Substitutions in a nanobody directed at a DUF4174 domain-containing protein

The target is a DUF4174 domain-containing protein from Guyparkeria.

Target sequence: MTRTSRTVPLLAALATALSVVAPSAWAGDYWEELAWQVRPLVLVDGDGSADDWAERLLAARCAMAERRIHWLTIGADGRVWRRFGGTDEAQVERTRLDESAAGDVRDQVGWSAGDKTALVLFGLDGQEKYRGRPDSLETIWSLIDRMPMRRAEMAREPDDCAD

Starting nanobody, numbered sequentially along the chain: QVQLVESGGGLVQPGGSLRLSCAASGFTFSKYAMSWVRQAPGEGFEWVSSINVGGKTYDGDSAKGRFTTSRDDAKNTLYLQMSNLQPEDTGVYYCATDGFSPQIGGEDSWGQGTQVTVSS

This is the structural model for those sequences.
Amino acid sequence: MTRTSRTVPLLAALATALSVVAPSAWAGDYWEELAWQVRPLVLVDGDGSADDWAERLLAARCAMAERRIHWLTIGADGRVWRRFGGTDEAQVERTRLDESAAGDVRDQVGWSAGDKTALVLFGLDGQEKYRGRPDSLETIWSLIDRMPMRRAEMAREPDDCAD
Amino acid sequence: QVQLVESGGGLVQPGGSLRLSCAASGFTFSKYAMSWVRQAPGEGFEWVSSINVGGKTYDGDSAKGRFTTSRDDAKNTLYLQMSNLQPEDTGVYYCATDGFSPQIGGEDSWGQGTQVTVSS
Repeated sequence: MTRTSRTVPLLAALATALSVVAPSAWAGDYWEELAWQVRPLVLVDGDGSADDWAERLLAARCAMAERRIHWLTIGADGRVWRRFGGTDEAQVERTRLDESAAGDVRDQVGWSAGDKTALVLFGLDGQEKYRGRPDSLETIWSLIDRMPMRRAEMAREPDDCAD
Repeated sequence: QVQLVESGGGLVQPGGSLRLSCAASGFTFSKYAMSWVRQAPGEGFEWVSSINVGGKTYDGDSAKGRFTTSRDDAKNTLYLQMSNLQPEDTGVYYCATDGFSPQIGGEDSWGQGTQVTVSS
């Protein structure tokens, strides 16, 4: 009898899993530990074209350190990698985040499988400040350099990176 | 037009207390994180503290244990309660938003500041 398999409330269970859980408005534990320490810059790698952006970021390590940029990459499969910590002592790395932290990052970005390659910048406050494919990283630097806390940082120690 | 106006500074003796206020207008205050920064005579700017949307606070080294930051979104006002003030706390205190708008640019993204002087 095929009628009972068609009316099984499995469809209701699927709808329940999707419809009642509001996405967290909070940054989660990963983002809360970054607040007012670094400016997260997330490279979303949607189609493998992110290698060009990754190379540009590697060449701009000094500019990232000066701006306290915390570089993360979300791969096309949703894995999340920390690439640069954003402190004076930080070095370029490729450290896979565990699933709890990776989930926090994906949620903050609003990531979905199939998303196009983009850069997403968050301020010291954990809020999104930029999303897109800029013509150059100077777009990102210039936006950061207009932020009040960045202007205080530059007045204390001028940026001398040649990027 | 965005406006940030600090007040409540003054002359106090070491160990004294002051409460600073920052009145905000021209933007939706409750949507933005707010910060206190200060500048001592002849020095660069120093981050004092910040408060995120929703009220969680973050303190710089100079503020820990002595200063309390709060906000009243209904009054569009940011506060800094300072206690146990010392001469090295002397300076001009500014409030700022980490928000971005066409009216908040370069050196105009802060208020005009309020002077705090700690002297015997």

Every structure and outcome here is computed, and none rests on a binding measurement.

1. N52G removes a CDR2 side chain that hydrogen-bonds to target W36 and to the backbone of target D125, against which it also rests. The mutant scores far below the starting design, which remains the current lead. No reliable binding mode emerges, probably because glycine has no amide to link these two target loops.

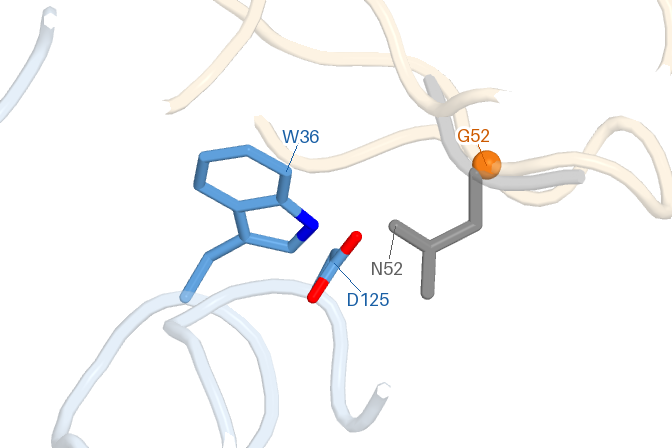
N52G overlaid on the earlier pose near target W36 and D125, with the old side chain gray, the new orange and target residues blue. In every panel, a dashed line is a polar contact in that particular model; the discussion ignores those that don't recur across predictions.

2. N52Y/S109Q replaces the same asparagine and a CDR3 serine that grazes target P148. Predicted affinity decreases sharply. The complex cannot be modelled with confidence, and although the substitutions are not separated, the previous mutant casts suspicion on position 52.

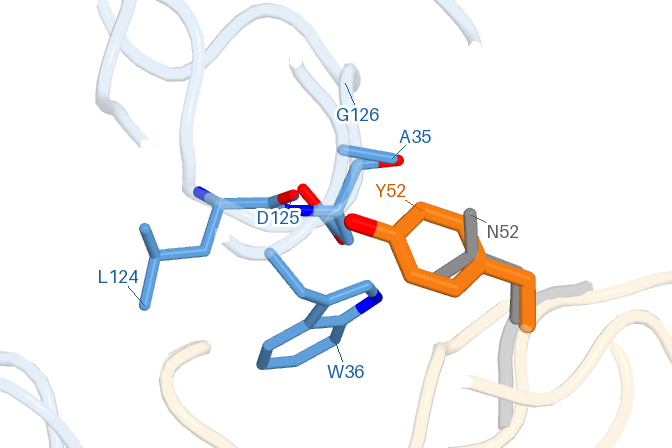
N52Y overlaid on the earlier pose, with target A35, W36 and D125.

3. N52R puts a long cation in place of the amide that bonds to target W36 and D125. The calculation strongly disfavors it and finds no dependable pose. A nearby acid is apparently not enough to accommodate arginine, which suggests that the site needs short, well-aimed hydrogen bonds.

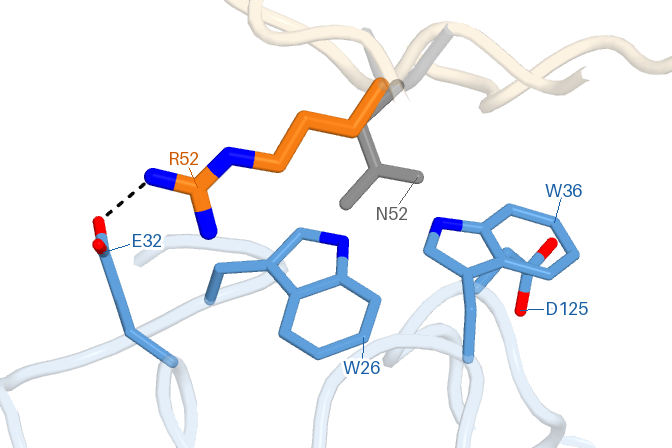
N52R among target W26, E32, W36 and D125.

4. G105Y adds an aromatic ring at a CDR3 position with no consistent target contact. The mutant is superior by the score and becomes the current lead. Y105 lies against L143 in a target helix, and binder D98 gains a hydrogen bond to the backbone of target M149. Covering nonpolar surface probably helps, as may a less flexible loop.

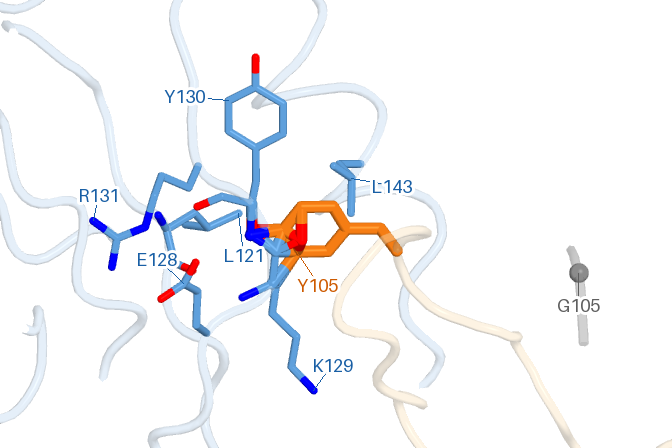
G105Y near target K129, Y130 and L143, with the old binder overlaid on the new pose.

5. Y58I changes a CDR2 tyrosine that, in the current lead, hydrogen-bonds to target E32 and lies against target A35 and W36. The substitution is predicted to be highly damaging. The model settles on no trustworthy pose, suggesting that a branched hydrocarbon cannot stand in for a flat ring tipped with a hydroxyl.

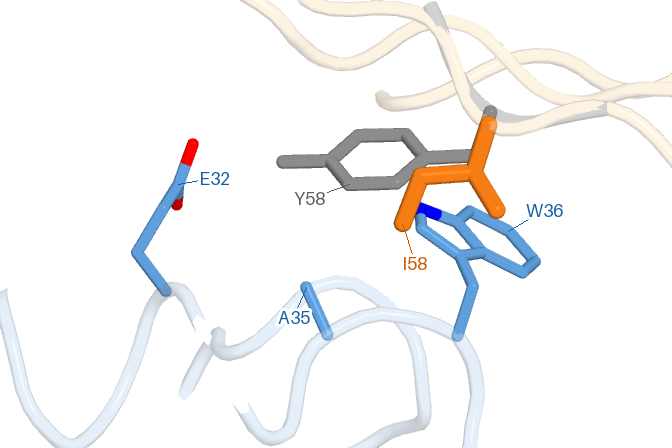
Y58I overlaid on the earlier pose, with target E32, A35 and W36.

6. Y58N offers a small amide where the tyrosine meets target E32, A35 and W36. It scores far below the current lead, and its placement is again uncertain. Asparagine can donate a hydrogen bond, but probably lacks the reach and surface of tyrosine.

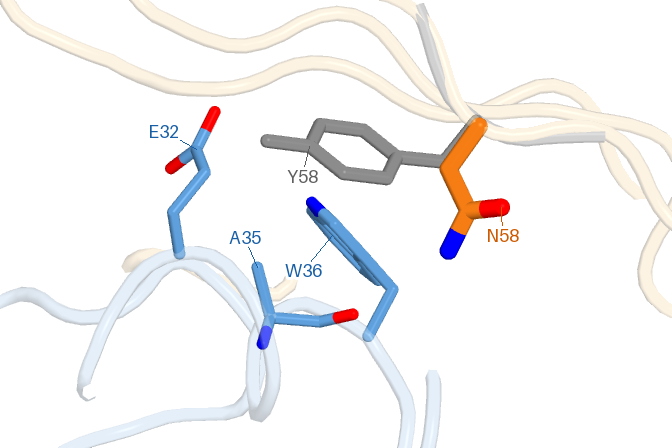
Y58N overlaid on the earlier pose beside target E32, A35 and W36.

7. S50G/Y58R removes a CDR2 serine that rests on target W36 and replaces the tyrosine contacting target E32, A35 and W36. The pair is markedly inferior by the score. R58 still lies on A35 and W36 and bonds to the backbone of E32 and A35, but G50 only brushes W36. Binder D98 gains contact with target M147, while binder N52 loses its hold on both W36 and D125. The fit around W36 seems to loosen, and either substitution could contribute.

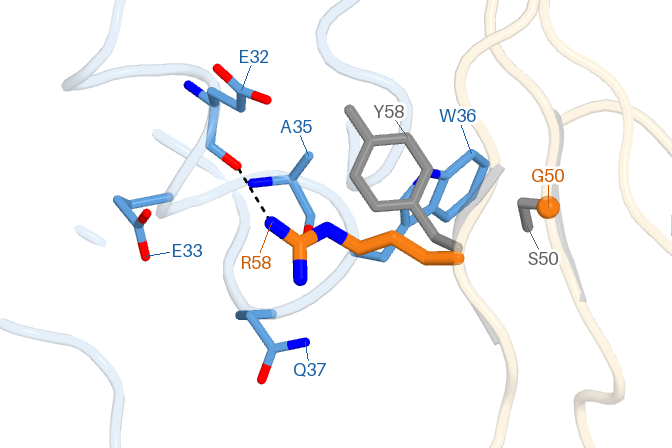
S50G/Y58R near target E32, A35 and W36, with the old binder overlaid on the new pose.

8. Y58S/F100W shortens that same tyrosine and enlarges a CDR3 phenylalanine lying against target K129. A large decrease in affinity is predicted, with no credible complex. Losing Y58 could suffice, given the earlier mutants, so the effect of W100 is unknown.

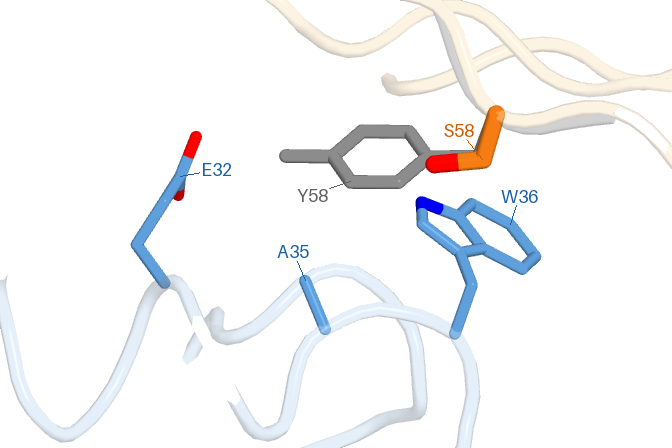
Y58S overlaid on the earlier pose, with target E32, A35 and W36.

9. A96L/F100P alters two CDR3 residues, an alanine touching target P148 and the phenylalanine on target K129. The calculation favors this mutant, and both substitutions pass into the current lead. L96 reaches target M149 as well as P148, whereas P100 makes no lasting contact. Binder D98 now touches target M147, and binder P102 takes over from Y105 on target L143, although binder N52 no longer rests on target D125. Leucine may fill a hydrophobic gap and proline may shape the loop, but neither can be credited alone.

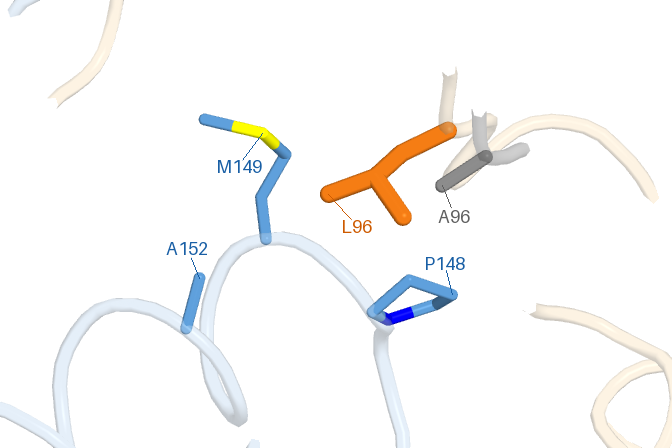
A96L beside target P148, M149 and A152.

10. L96W enlarges the leucine that sits on target P148 and M149. The mutant falls far below the current lead in score. W96 keeps both partners, but the nanobody shifts, and its framework residues F45 and W110 lose target A155 and A152, respectively. The indole is probably too bulky to let the framework lie against this helix.

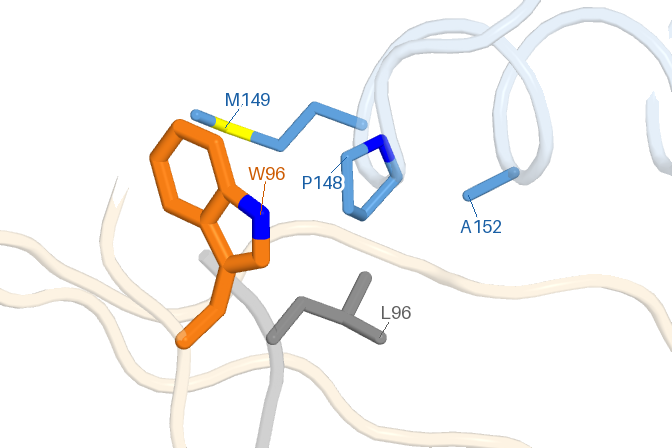
L96W with target P148, M149 and A152.

11. Y58R, now on its own, replaces the tyrosine that bonds to target E32 and lies against target E32, A35 and W36. Predicted affinity decreases. R58 touches W36 and bonds to the E32 backbone, but forms no salt bridge and gives up A35. Binder S35 gains contact with target M149, while binder N52 loses its bond to W36. As that bond also disappears in mutant 7, the tyrosine may help organize its neighbors around W36.

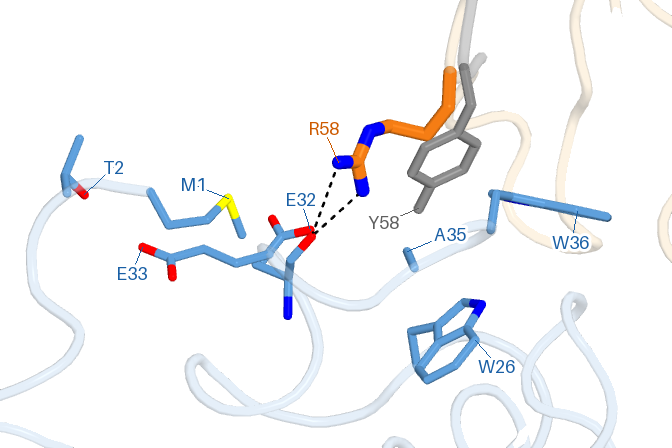
Y58R among target W26, E32, A35 and W36.

12. G55N adds a side chain at a CDR2 position that does not regularly touch the target. The substitution is predicted to be tolerated, with essentially no change, and the current lead is kept. N55 finds no partner either, and binder Y58 loses some contact with target E32. The position probably lies outside the working interface.

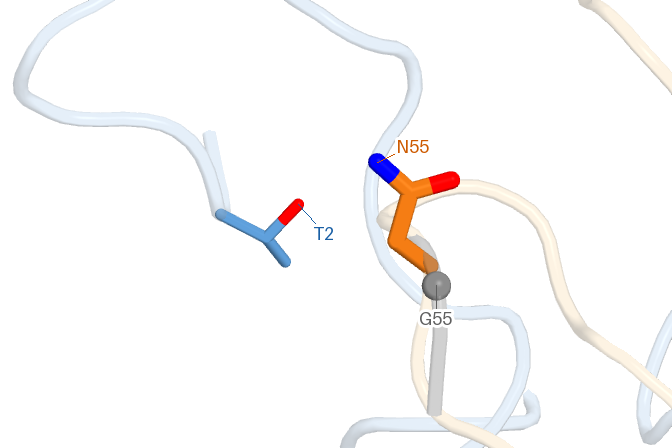
G55N with target T2.

13. N52Y/G54Q changes the asparagine bonded to target W36 and a CDR2 glycine with no regular contact. By the score, the mutant is greatly inferior. Yet Y52 hydrogen-bonds to target W26 and W36 and lies against both and D125, while Q54 grazes target A25. These contacts do not explain the result. Strain from the larger ring or from losing the glycine is possible.

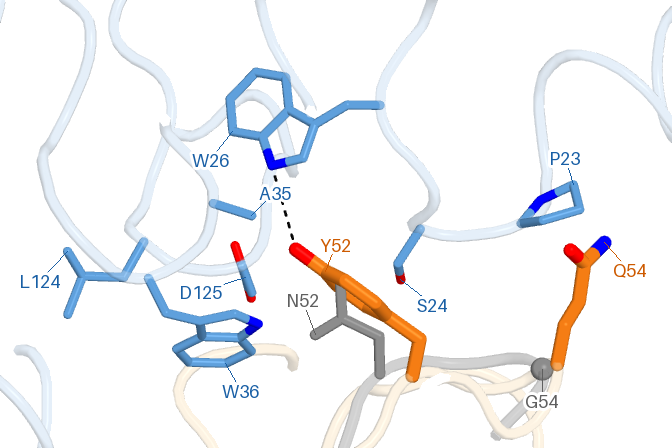
N52Y/G54Q near target W26, W36 and D125.

14. S35R/D98R introduces two arginines. Binder S35, in CDR1, lightly touches target W36 and M149. Binder D98, in CDR3, bonds through its backbone to target K129, rests on target M147 and M149, and bonds to the M149 backbone. The pair is predicted to be severely damaging, and no reliable pose is found. Either long cation could crowd the center of the interface, and R98 cannot accept a hydrogen bond as a carboxylate does.

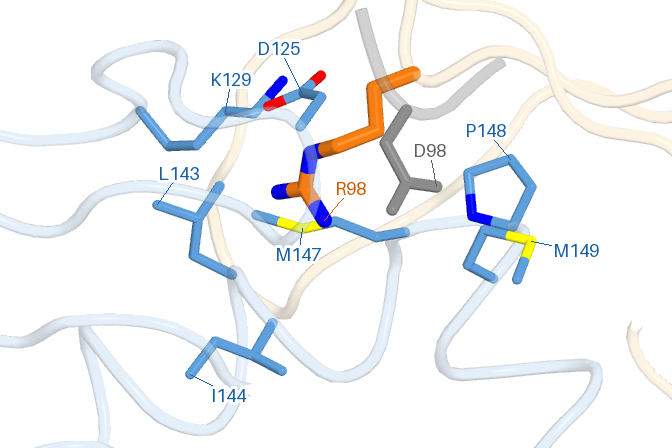
D98R overlaid on the earlier pose, with target D125, K129, M147 and M149.

15. I51V/G99A trims a CDR2 isoleucine that makes no regular contact and adds a methyl group to a CDR3 glycine whose backbone bonds to target K129. The mutant is heavily disfavored by the calculation. The pose moves, and neither new residue holds a contact. Binder D98 leaves target M147 and M149, gaining a salt bridge with K129 but approaching the like charge of target D125. The loop may need a backbone shape that glycine allows, although I51V cannot be excluded.

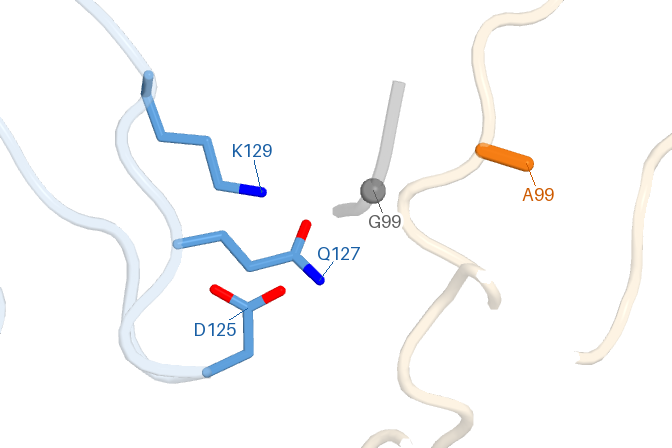
G99A near target D125, Q127 and K129.

16. G54K/L96F replaces a CDR2 glycine lacking regular contacts and the leucine on target P148 and M149. Predicted affinity drops steeply. K54 only skims target A25 and W26, and F96 keeps the leucine's partners. However, binder A33, V37 and F45 lose target W36, M149 and A155, respectively. The resemblance to L96W suggests that a ring at 96 props the surfaces apart, though G54K may share the cost.

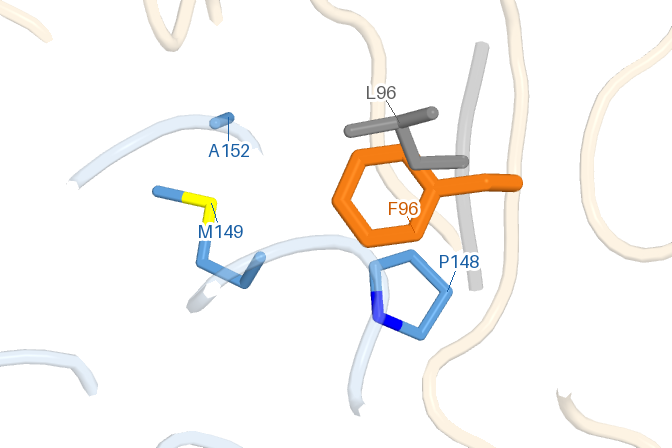
L96F with target P148, M149 and A152.

17. S50D places a carboxylate at the serine resting on target W36. The mutant scores far below the current lead. D50 still touches W36, but binder W47 loses target W36 and M149, and binder V37 also loses M149. A partly buried charge probably disrupts this hydrophobic cluster.

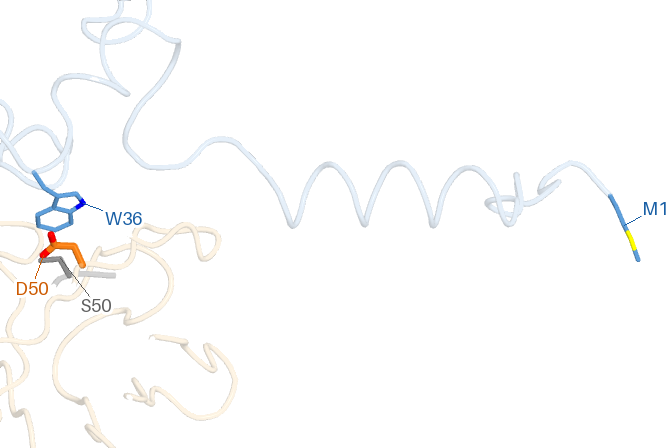
S50D with target M1 and W36.

The best design overall is mutant 9, which carries A96L/F100P/G105Y. It scores far above the starting nanobody, and its interface is predicted with confidence.

Final sequence: QVQLVESGGGLVQPGGSLRLSCAASGFTFSKYAMSWVRQAPGEGFEWVSSINVGGKTYDGDSAKGRFTTSRDDAKNTLYLQMSNLQPEDTGVYYCLTDGPSPQIYGEDSWGQGTQVTVSS

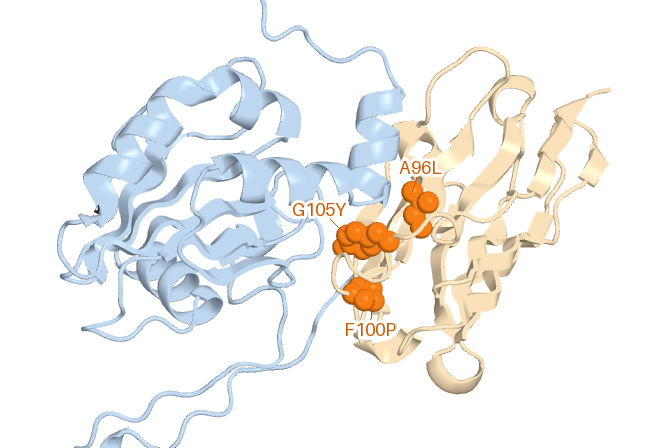
The final complex, with the target pale blue, the binder pale orange and the side chains that differ from the start as orange spheres.

The predictions favor a binder that fits closely around two parts of this target. Around target W36, they favor small, uncharged binder residues at 33 and 50, tryptophan at 47, asparagine at 52 and tyrosine at 58. Binder Y58 also hydrogen-bonds to target E32, which forms a salt bridge with binder K56. Every mutant that alters 50, 52 or 58 is disfavored.

From target L143 to A155, the preferred partners are largely hydrophobic. Framework V37, F45, W47 and W110 cover M149, A152 and A155, and a medium-sized aliphatic residue at 96 suits P148 and M149. In the final model, binder P102 meets target L143 and R146, and binder Y105 lies along R146, M147 and P148. Binder D98 and G99 supply backbone bonds to target K129, with D98 also bonding to the M149 backbone. Proline at 100 is supported only together with L96, and position 55 accepts asparagine without benefit.

The calculations argue against aromatic bulk at 96, a negative charge at 50 and arginine at 52 or 58. Less directly, they also disfavor replacing G54 or G99, or placing arginines at 35 and 98.